Biochemist: The target is a DUF559 domain-containing protein from Gryllotalpicola: MPEPARNRRIYGPDGRLVAIGDLVYEKLKIVIEYEGERWHKDPWSVIDVDRYNKLVLLGWSIIRVRKHHTAADVERMVGEALALRGWRG

The starting antibody Fv, numbered sequentially along each chain: VH: EVQLLESGGGVVQPGGSLRLSCAASGFTFSDADFNWVRQAPGRGLEWVSAIFGGDDTTYYADSVKGRFTISRDNSKNTLYLQMNSLRAEDTAVYYCAKEKTNYDSDHLQSGLEYWGQGTLVTVSS VL: DIVMTQSPLSLPVTPGEPASISCRSSQSLQFEEGLYFLDWYLQKPGQSPQLLIYLASNRDSGVPDRFSGSGSGTDFTLKISRVEAEDVGVYYCMQSIFFPATFGQGTRLEIK

Predicted structure:
């Protein structure tokens, strides 16, 4: 799988900052967000409802990762999102 | 110790080209976000371009879009600015700058934390 | 593009006295409540710029506590509680919530 950008700023069409994603594939418009935040110390990686809706309206796929997901779960979910977006490893 | 060192400036005629380099050390180069900022003699600061770590997404000021290309070579820890179709108004000291780490455990960090010493580009007939 | 307007453009100050520099943006710099993408930089004579304040109010490492930033929305202020001779230079605000990023015109602080 390709290497994502970490802690990447995501800008809207008007040039304004919309979100700061934990892992981002900018060209494919995929963002991965790690939820379950007690052990995370990055409050800017948490997407609230309004920001989530904005990303969806801008055509982003959002993968929400909870503490119970294994590394294999994450790889499978990301691989499916990449395939749906046309990435051919 | 973070260090940034620009080079490649000089005198060039209008319509000419130059490539600026910024050699970097003291941090993980491929993860870092970089900017070029310029300052015409006796004038203020003007943002020119940025490149993000990871996927190398790039952004440009309207005044340079289509003429300048920011890039990096991770194997050489070097940032570049290719400047084509140069004009008199491009005369400036060009700085490379490294952005702060995007976050710490409890709050977001931002800003152009480290700057090189600059390299002078003069576009003159 | 977002226009950043500083005032005053020239600021003569007696050492030991306070100084205040204003920066106004043509659009809000708010990312979310309490968080504004507004930085302050100082360029001392003959030197490269250095970061003073990021996200409107956070001092960068090593910046003396006589420097403070405040403001919200479109109006921001840099204050120096007691100006010292080493504070001489040009102060710039910069926004980074919109591309292209933009600087103010600069405020030249001088000892009178």
């Amino acid at each position: 799988m390709p290497e994502p950008a970490r802690n990447r700023r995501i800008y809207g069409p008007d040039g304004r900052l919309v979100a700061i994603g934990d892992l981002v594939y900018e060209k494919l418009k995929i963002v991965i967000e790690y939820e379950g935040e007690r052990w995370h110390k990055d409050p800017w990686s948490v997407i609230d409802v309004d920001r989530y809706n904005k990303l969806v309206l801008l055509g982003w796929s959002i993968i929400r990762v909870r503490k119970h997901h294994t590394a294999a779960d994450v790889e499978r979910m990301v691989g499916e999102a990449l395939a749906l977006r046309g990435w051919r490893g | 110790e973070v260090q940034l060192l620009e080079s490649g400036g000089g005198v060039v005629q209008p319509g000419g080209s130059l490539r600026l380099s910024c050699a970097a050390s003291g941090f993980t180069f491929s993860d870092a976000d970089f900017n070029w900022v310029r300052q015409a003699p006796g004038r203020g600061l003007e943002w020119v371009s940025a490149i993000f770590g990871g996927d190398d997404t790039t952004y440009y000021a309207d005044s340079v879009k289509g003429r300048f290309t920011i890039s990096r070579d991770n194997s050489k820890n070097t940032l570049y600015l290719q400047m084509n179709s140069l004009r008199a108004e491009d005369t400036a000291v060009y700085y490379c700058a490294k952005e702060k780490t995007n976050y710490d455990s409890d709050h977001l960090q931002s800003g152009l934390e480290y700057w090189g010493q600059g390299t002078l580009v003069t576009v003159s007939s | 593009d977002i226009v950043m307007t500083q005032s005053p453009l020239s600021l003569p100050v007696t050492p030991g006295e306070p100084a205040s520099i204003s920066c106004r943006s043509s659009q809000s710099l708010q990312f979310e409540e309490g968080l504004y993408f507004l930085d302050w930089y100082l360029q001392k004579p003959g030197q490269s710029p250095q970061l003073l304040i990021y996200l409107a109010s956070n001092r960068d490492s090593g910046v003396p506590d006589r420097f403070s930033g405040s403001g919200s929305g479109t109006d921001f202020t840099l204050k120096i509680s007691r100006v010292e001779a080493e504070d001489v230079g040009v102060y710039y605000c910069m926004q980074s919530i919109f591309f292209p990023a933009t600087f103010g015109q600069g405020t030249r602080l001088e000892i009178k």

All structures and binding effects here are computed, not measured.

Give me a call on H:D104H + L:F98Q: keep, cut, or indifferent?

Structural biologist: Keep; predicted binding improves, making this the working design. In CDR-H3, H:H104 hydrogen-bonds to the target's E3, which aspartate might have repelled. L:Q98 packs on the target's R16 as phenylalanine did. The pose shifts and H:Y103 gains target contacts, but neither edit can take sole credit.

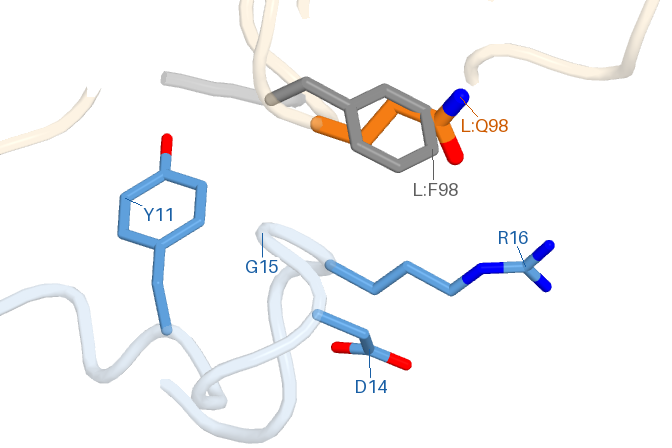
L:F98Q near target Y11, D14, G15 and R16, with the old side chain gray, the new orange and the target blue. The close-ups each come from a single predicted structure, whose polar contacts are dashed; the text goes by what most predictions agree on, which may be fewer bonds.

Biochemist: Is H:D33E + L:F37H deleterious to predicted binding?

Structural biologist: Yes, deleterious. The longer acid at H:33 switches its salt bridge from target R8 to R9 as the pose moves. In CDR-L1, L:F37 lay against target R9, L17 and I20; the more polar histidine retains only L17.

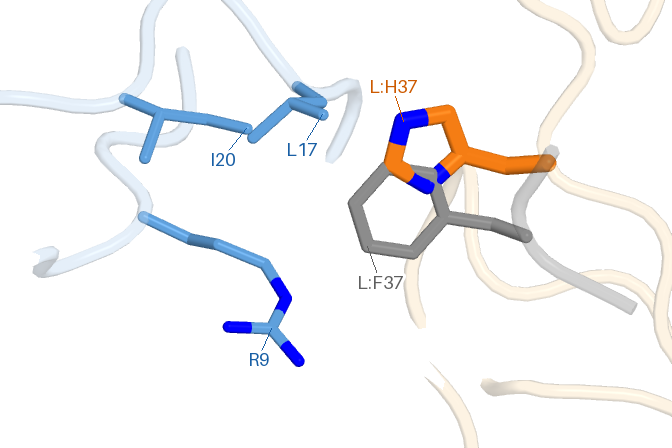
L:F37H with target R9, L17 and I20.

Biochemist: Is L:L35I + L:F99Y expected to bind worse than the working design?

Structural biologist: No, about the same. L:L35 only grazed target I20, leaving little to lose. In CDR-L3, L:Y99 preserves the packing on target Y11 and the backbone hydrogen bond to G15.

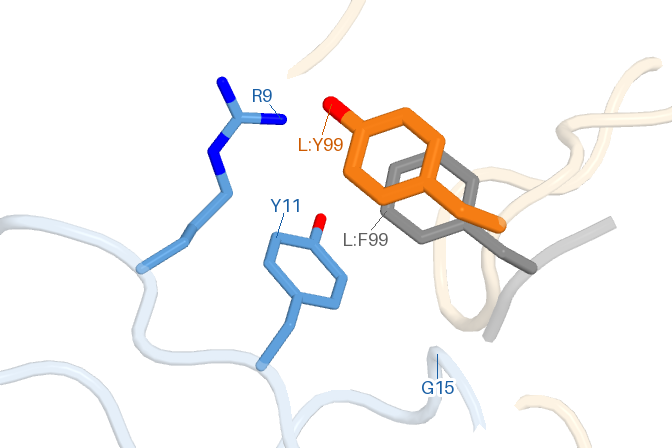
L:F99Y with target R9, Y11 and G15.

Biochemist: Is H:H104D + L:Q98K a predicted improvement or regression?

Structural biologist: Neither; it performs on par. The bond to target E3 goes, while L:K98 packs on G15 and R16. In the shifted pose, H:D55 replaces H:D33 as target R8's salt-bridge partner, so gains may offset losses.

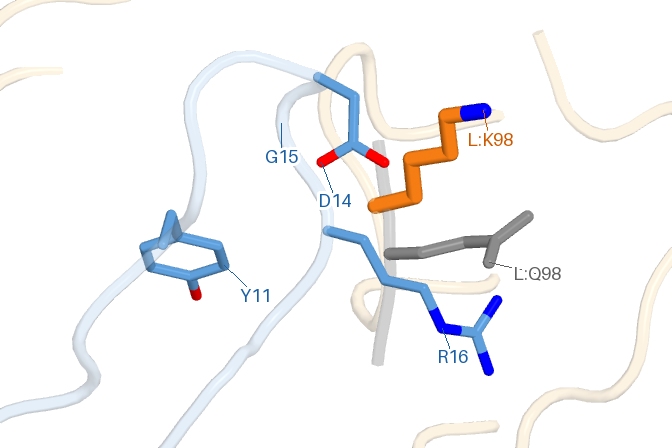
L:Q98K with target Y11, D14, G15 and R16.

Biochemist: Summarise the computed consequence of L:F37Y + L:I97F.

Structural biologist: Reduced binding. L:Y37 holds target L17 but loses R9 and I20. L:F97 keeps its backbone bond to L17 and adds packing on R16, apparently without compensating.

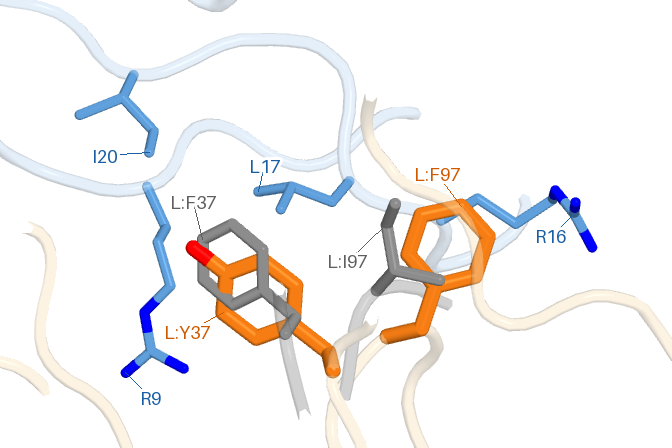
L:I97F and L:F37Y with target R9, R16, L17 and I20.

Biochemist: Is L:F31Y + L:F99I modelled as stronger or weaker?

Structural biologist: About on par. L:Y31 keeps most of phenylalanine's packing and adds a hydrogen bond to target I20's backbone. L:I99 still meets target Y11 and bonds to G15, suggesting that a ring is optional there.

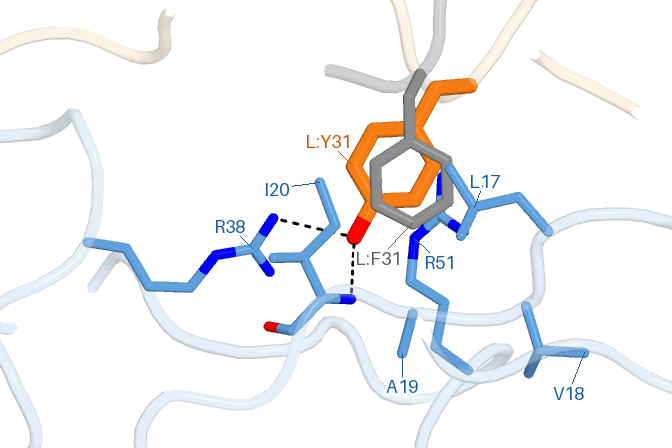
L:F31Y with target L17, V18, A19, I20 and R51.

Biochemist: Keep, cut, or indifferent on H:Y103V + H:S105Y + L:S96W?

Structural biologist: Indifferent; predicted binding is flat, so the working design stands. Valine gives up H:Y103's contacts with target A5, R6, R8 and E26. The new aromatics may compensate: H:Y105 engages target R6, and L:W96 packs on R9.

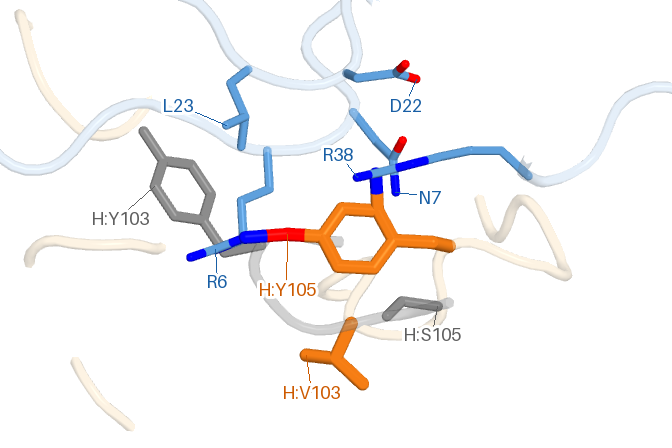
H:S105Y and H:Y103V near target R6 and N7, with the old binder laid onto the new pose.

Biochemist: Does H:F52I + L:F99M harm predicted binding?

Structural biologist: Yes. In CDR-H2, H:F52 packed on target Y11, which isoleucine merely brushes. L:M99 retains phenylalanine's contacts, so suspicion leans toward H:I52, though the edit isn't isolated.

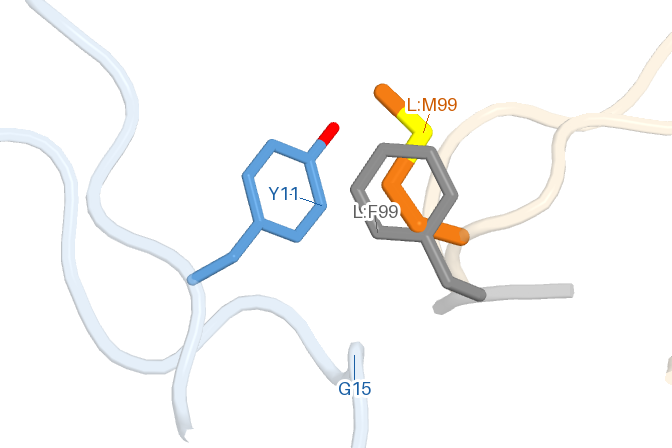
L:F99M with target Y11 and G15.

Biochemist: Would H:D55N + H:L108T + L:F37Y bind worse in the predictions?

Structural biologist: No, about the same. Neutral H:N55 hydrogen-bonds to the target's acidic E26, and H:T108 still packs on I20. L:Y37 again loses target R9 and I20, but this combination tolerates it in a shifted pose.

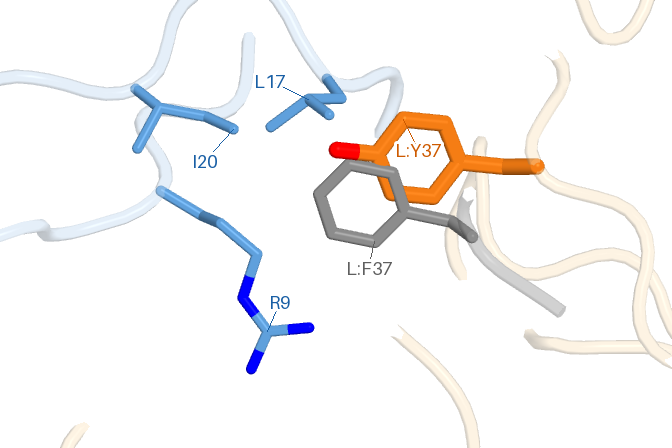
L:F37Y with target R9, L17 and I20.

Biochemist: Improvement or regression for H:Y59L + L:E32S?

Structural biologist: A predicted regression. Leucine has no hydroxyl to maintain H:Y59's bond to target G12's backbone, and it loses G15 packing too. Short, uncharged serine gives up L:E32's salt bridge with target R51. Either loss could matter.

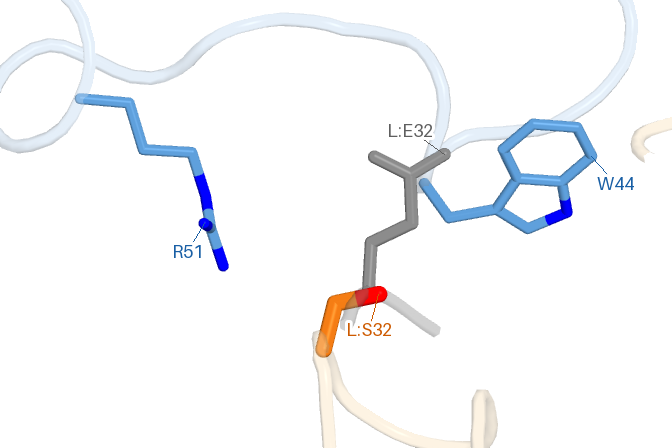
L:E32S with target W44 and R51.

Biochemist: What does H:D33S + H:Y103I + L:F31V do to computed binding?

Structural biologist: It is essentially unaltered. H:S33 loses target R8, but the pose shifts and H:D55 takes over that salt bridge. H:I103 retains target A5 and R6. L:V31 shrinks a broad contact patch to I20 alone; the contacts don't explain why that is tolerated.

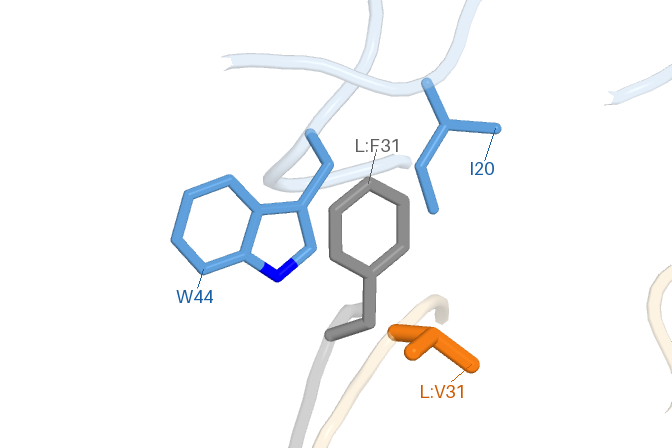
L:F31V near target I20 and W44, with the old binder laid onto the new pose.

Biochemist: Stronger or weaker with H:D106K + L:F99Y?

Structural biologist: Neither, in the predictions. H:D106 hardly met target N7; lysine bonds to it through the backbone, which needs no particular charge. L:Y99 again preserves the Y11 packing and G15 bond.

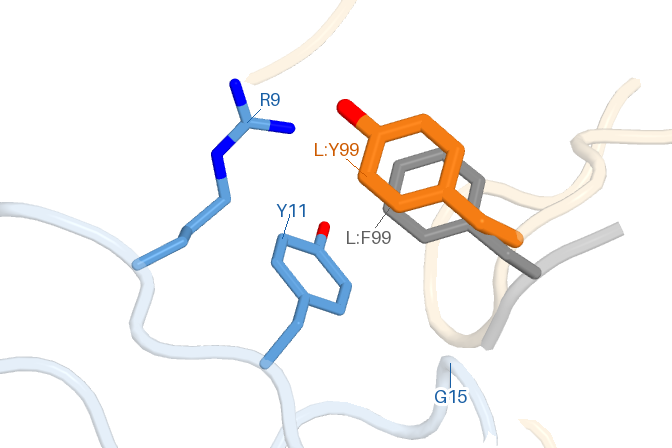
L:F99Y with target R9, Y11 and G15.

Biochemist: Your call on H:F52L + H:G53M + H:Y103M?

Structural biologist: Keep; predicted binding improves, and this becomes the working design. H:M53 packs on target R8, where glycine offered no side chain. H:M103 trades the R8 and E26 contacts for E3, keeping A5 and the R6 backbone bond. Flexible methionines may suit these long target side chains. H:L52 only skims Y11, so losing that packing need not be costly.

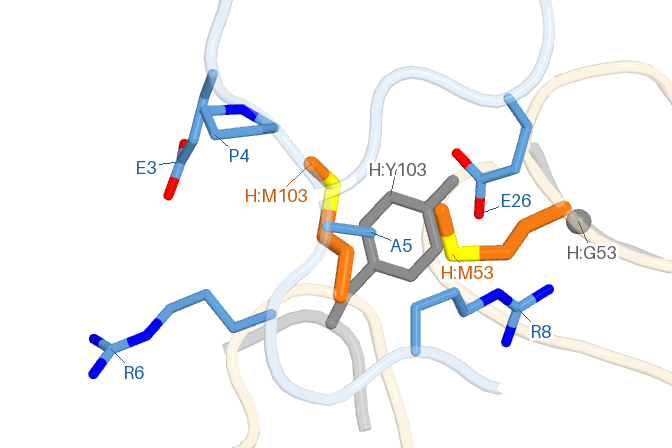
H:Y103M and H:G53M with target E3, A5, R6, R8 and E26.

Biochemist: Is H:M53N + L:F37N deleterious?

Structural biologist: Yes, predicted binding falls sharply. Both asparagines exchange packing for hydrogen bonds, H:N53 through its backbone to target R8 and L:N37 to R9. H:E99's salt bridge with R9 also disappears. Polar contacts seem poor substitutes for nonpolar surface here.

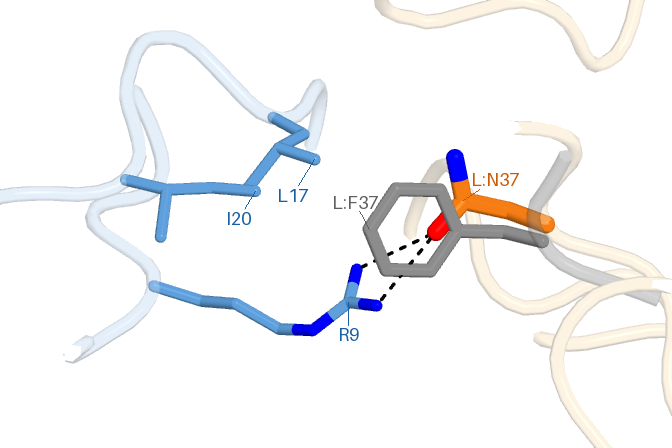
L:F37N with target R9, L17 and I20.

Biochemist: Is H:L52V + L:F37W expected to bind worse?

Structural biologist: Yes, far worse. H:V52 loses a faint touch on target Y11, while L:W37 retains R9, L17 and I20. The contacts don't explain so large a drop; tryptophan's bulk or valine's branching might fit badly.

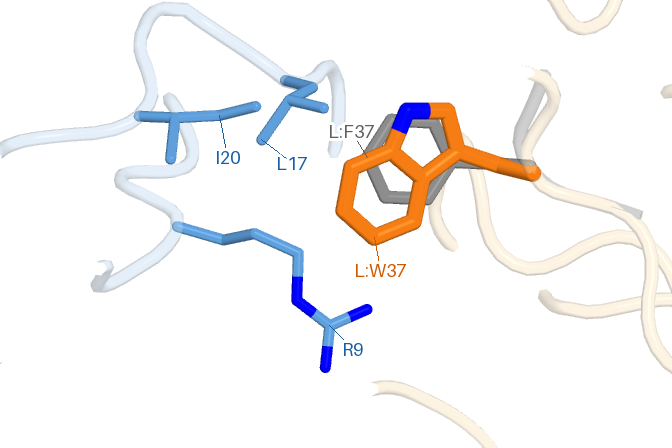
L:F37W with target R9, L17 and I20.

Biochemist: Is H:E99D + H:T101H an improvement or a regression?

Structural biologist: A predicted improvement, and the new working design. The shorter H:D99 keeps the salt bridge with target R9. Where threonine made only glancing contact, H:H101 hydrogen-bonds to the backbone of target R6 and N7 and packs on N7. H:D106 also gains a salt bridge with R6. Together these plausibly secure that loop.

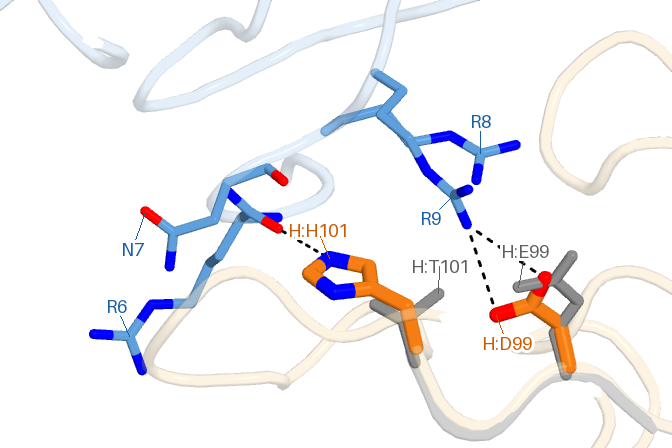
H:T101H and H:E99D with target R6, N7, R8 and R9.

Biochemist: Summarise the predicted effect of H:D55E + L:F37V.

Structural biologist: Reduced binding. H:E55 keeps target K27 but loses E26. Valine seems too short to replace the L:F37 ring, losing target R9 and scarcely reaching L17.

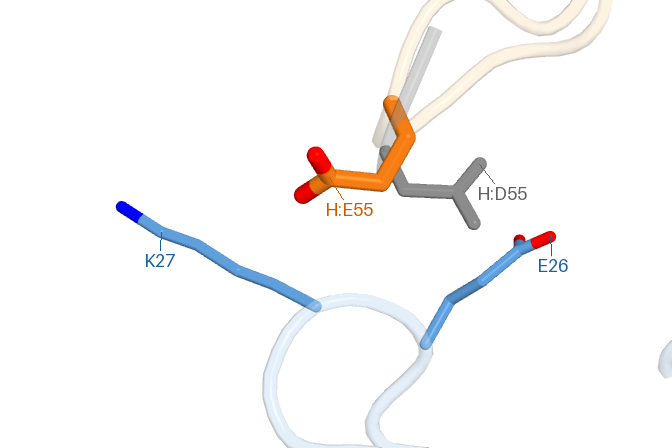
H:D55E with target E26 and K27.

Biochemist: Is H:H101D + H:S110D stronger or weaker?

Structural biologist: Weaker, as modelled. Both aspartates form salt bridges with target R9, which H:S110 only grazed, but histidine's hold on R6 and N7 goes. R9 already has H:D99, so extra acids may just crowd like charges together.

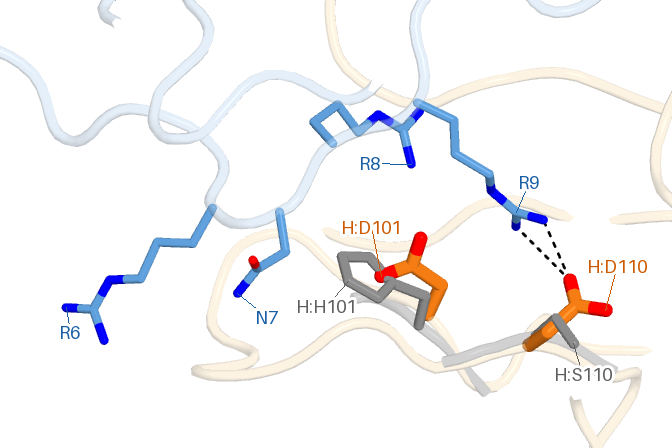
H:H101D and H:S110D with target R6, N7, R8 and R9.

Biochemist: Which design comes out best overall?

Structural biologist: The one carrying H:F52L + H:G53M + H:E99D + H:T101H + H:Y103M + H:D104H + L:F98Q, predicted with a confident interface to bind far better than the start: VH: EVQLLESGGGVVQPGGSLRLSCAASGFTFSDADFNWVRQAPGRGLEWVSAILMGDDTTYYADSVKGRFTISRDNSKNTLYLQMNSLRAEDTAVYYCAKDKHNMHSDHLQSGLEYWGQGTLVTVSS VL: DIVMTQSPLSLPVTPGEPASISCRSSQSLQFEEGLYFLDWYLQKPGQSPQLLIYLASNRDSGVPDRFSGSGSGTDFTLKISRVEAEDVGVYYCMQSIQFPATFGQGTRLEIK

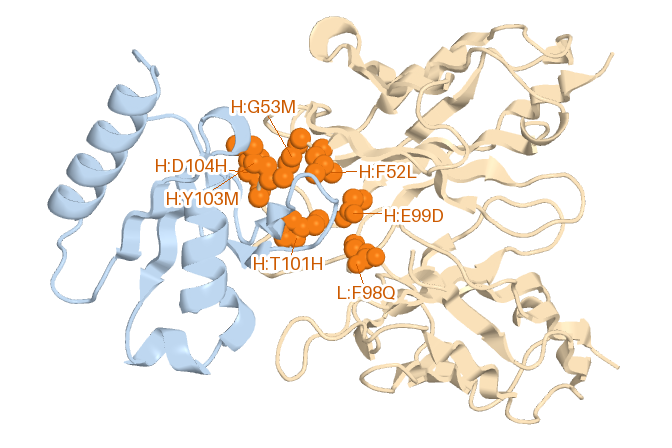
The whole final complex, target pale blue and binder pale orange, with side chains changed from the start as orange spheres.

Biochemist: What does this target want from a binder?

Structural biologist: The predictions favor acidic partners for its arginines: H:D106 for R6, H:D33 for R8, H:D99 for R9 and L:E32 for R51. They favor methionines at H:53 and H:103 packing on R8 and E3 to A5, histidines at H:101 and H:104 bonding to the R6–N7 backbone and E3, and H:Y59 reaching G12's backbone.

On the light chain, they favor phenylalanine at L:37, against target R9 and L17; no variant replacing it came out ahead. L:F31 covers target L17 to I20 but appears more forgiving, as does L:99, where a hydrophobic side chain meets Y11 and the backbone bonds to G15.

They disfavor small, polar or oversized residues at L:37, branched isoleucine or valine at H:52, and extra acids around R9 at the expense of H:H101. Since edits came in groups, each preference remains an inference.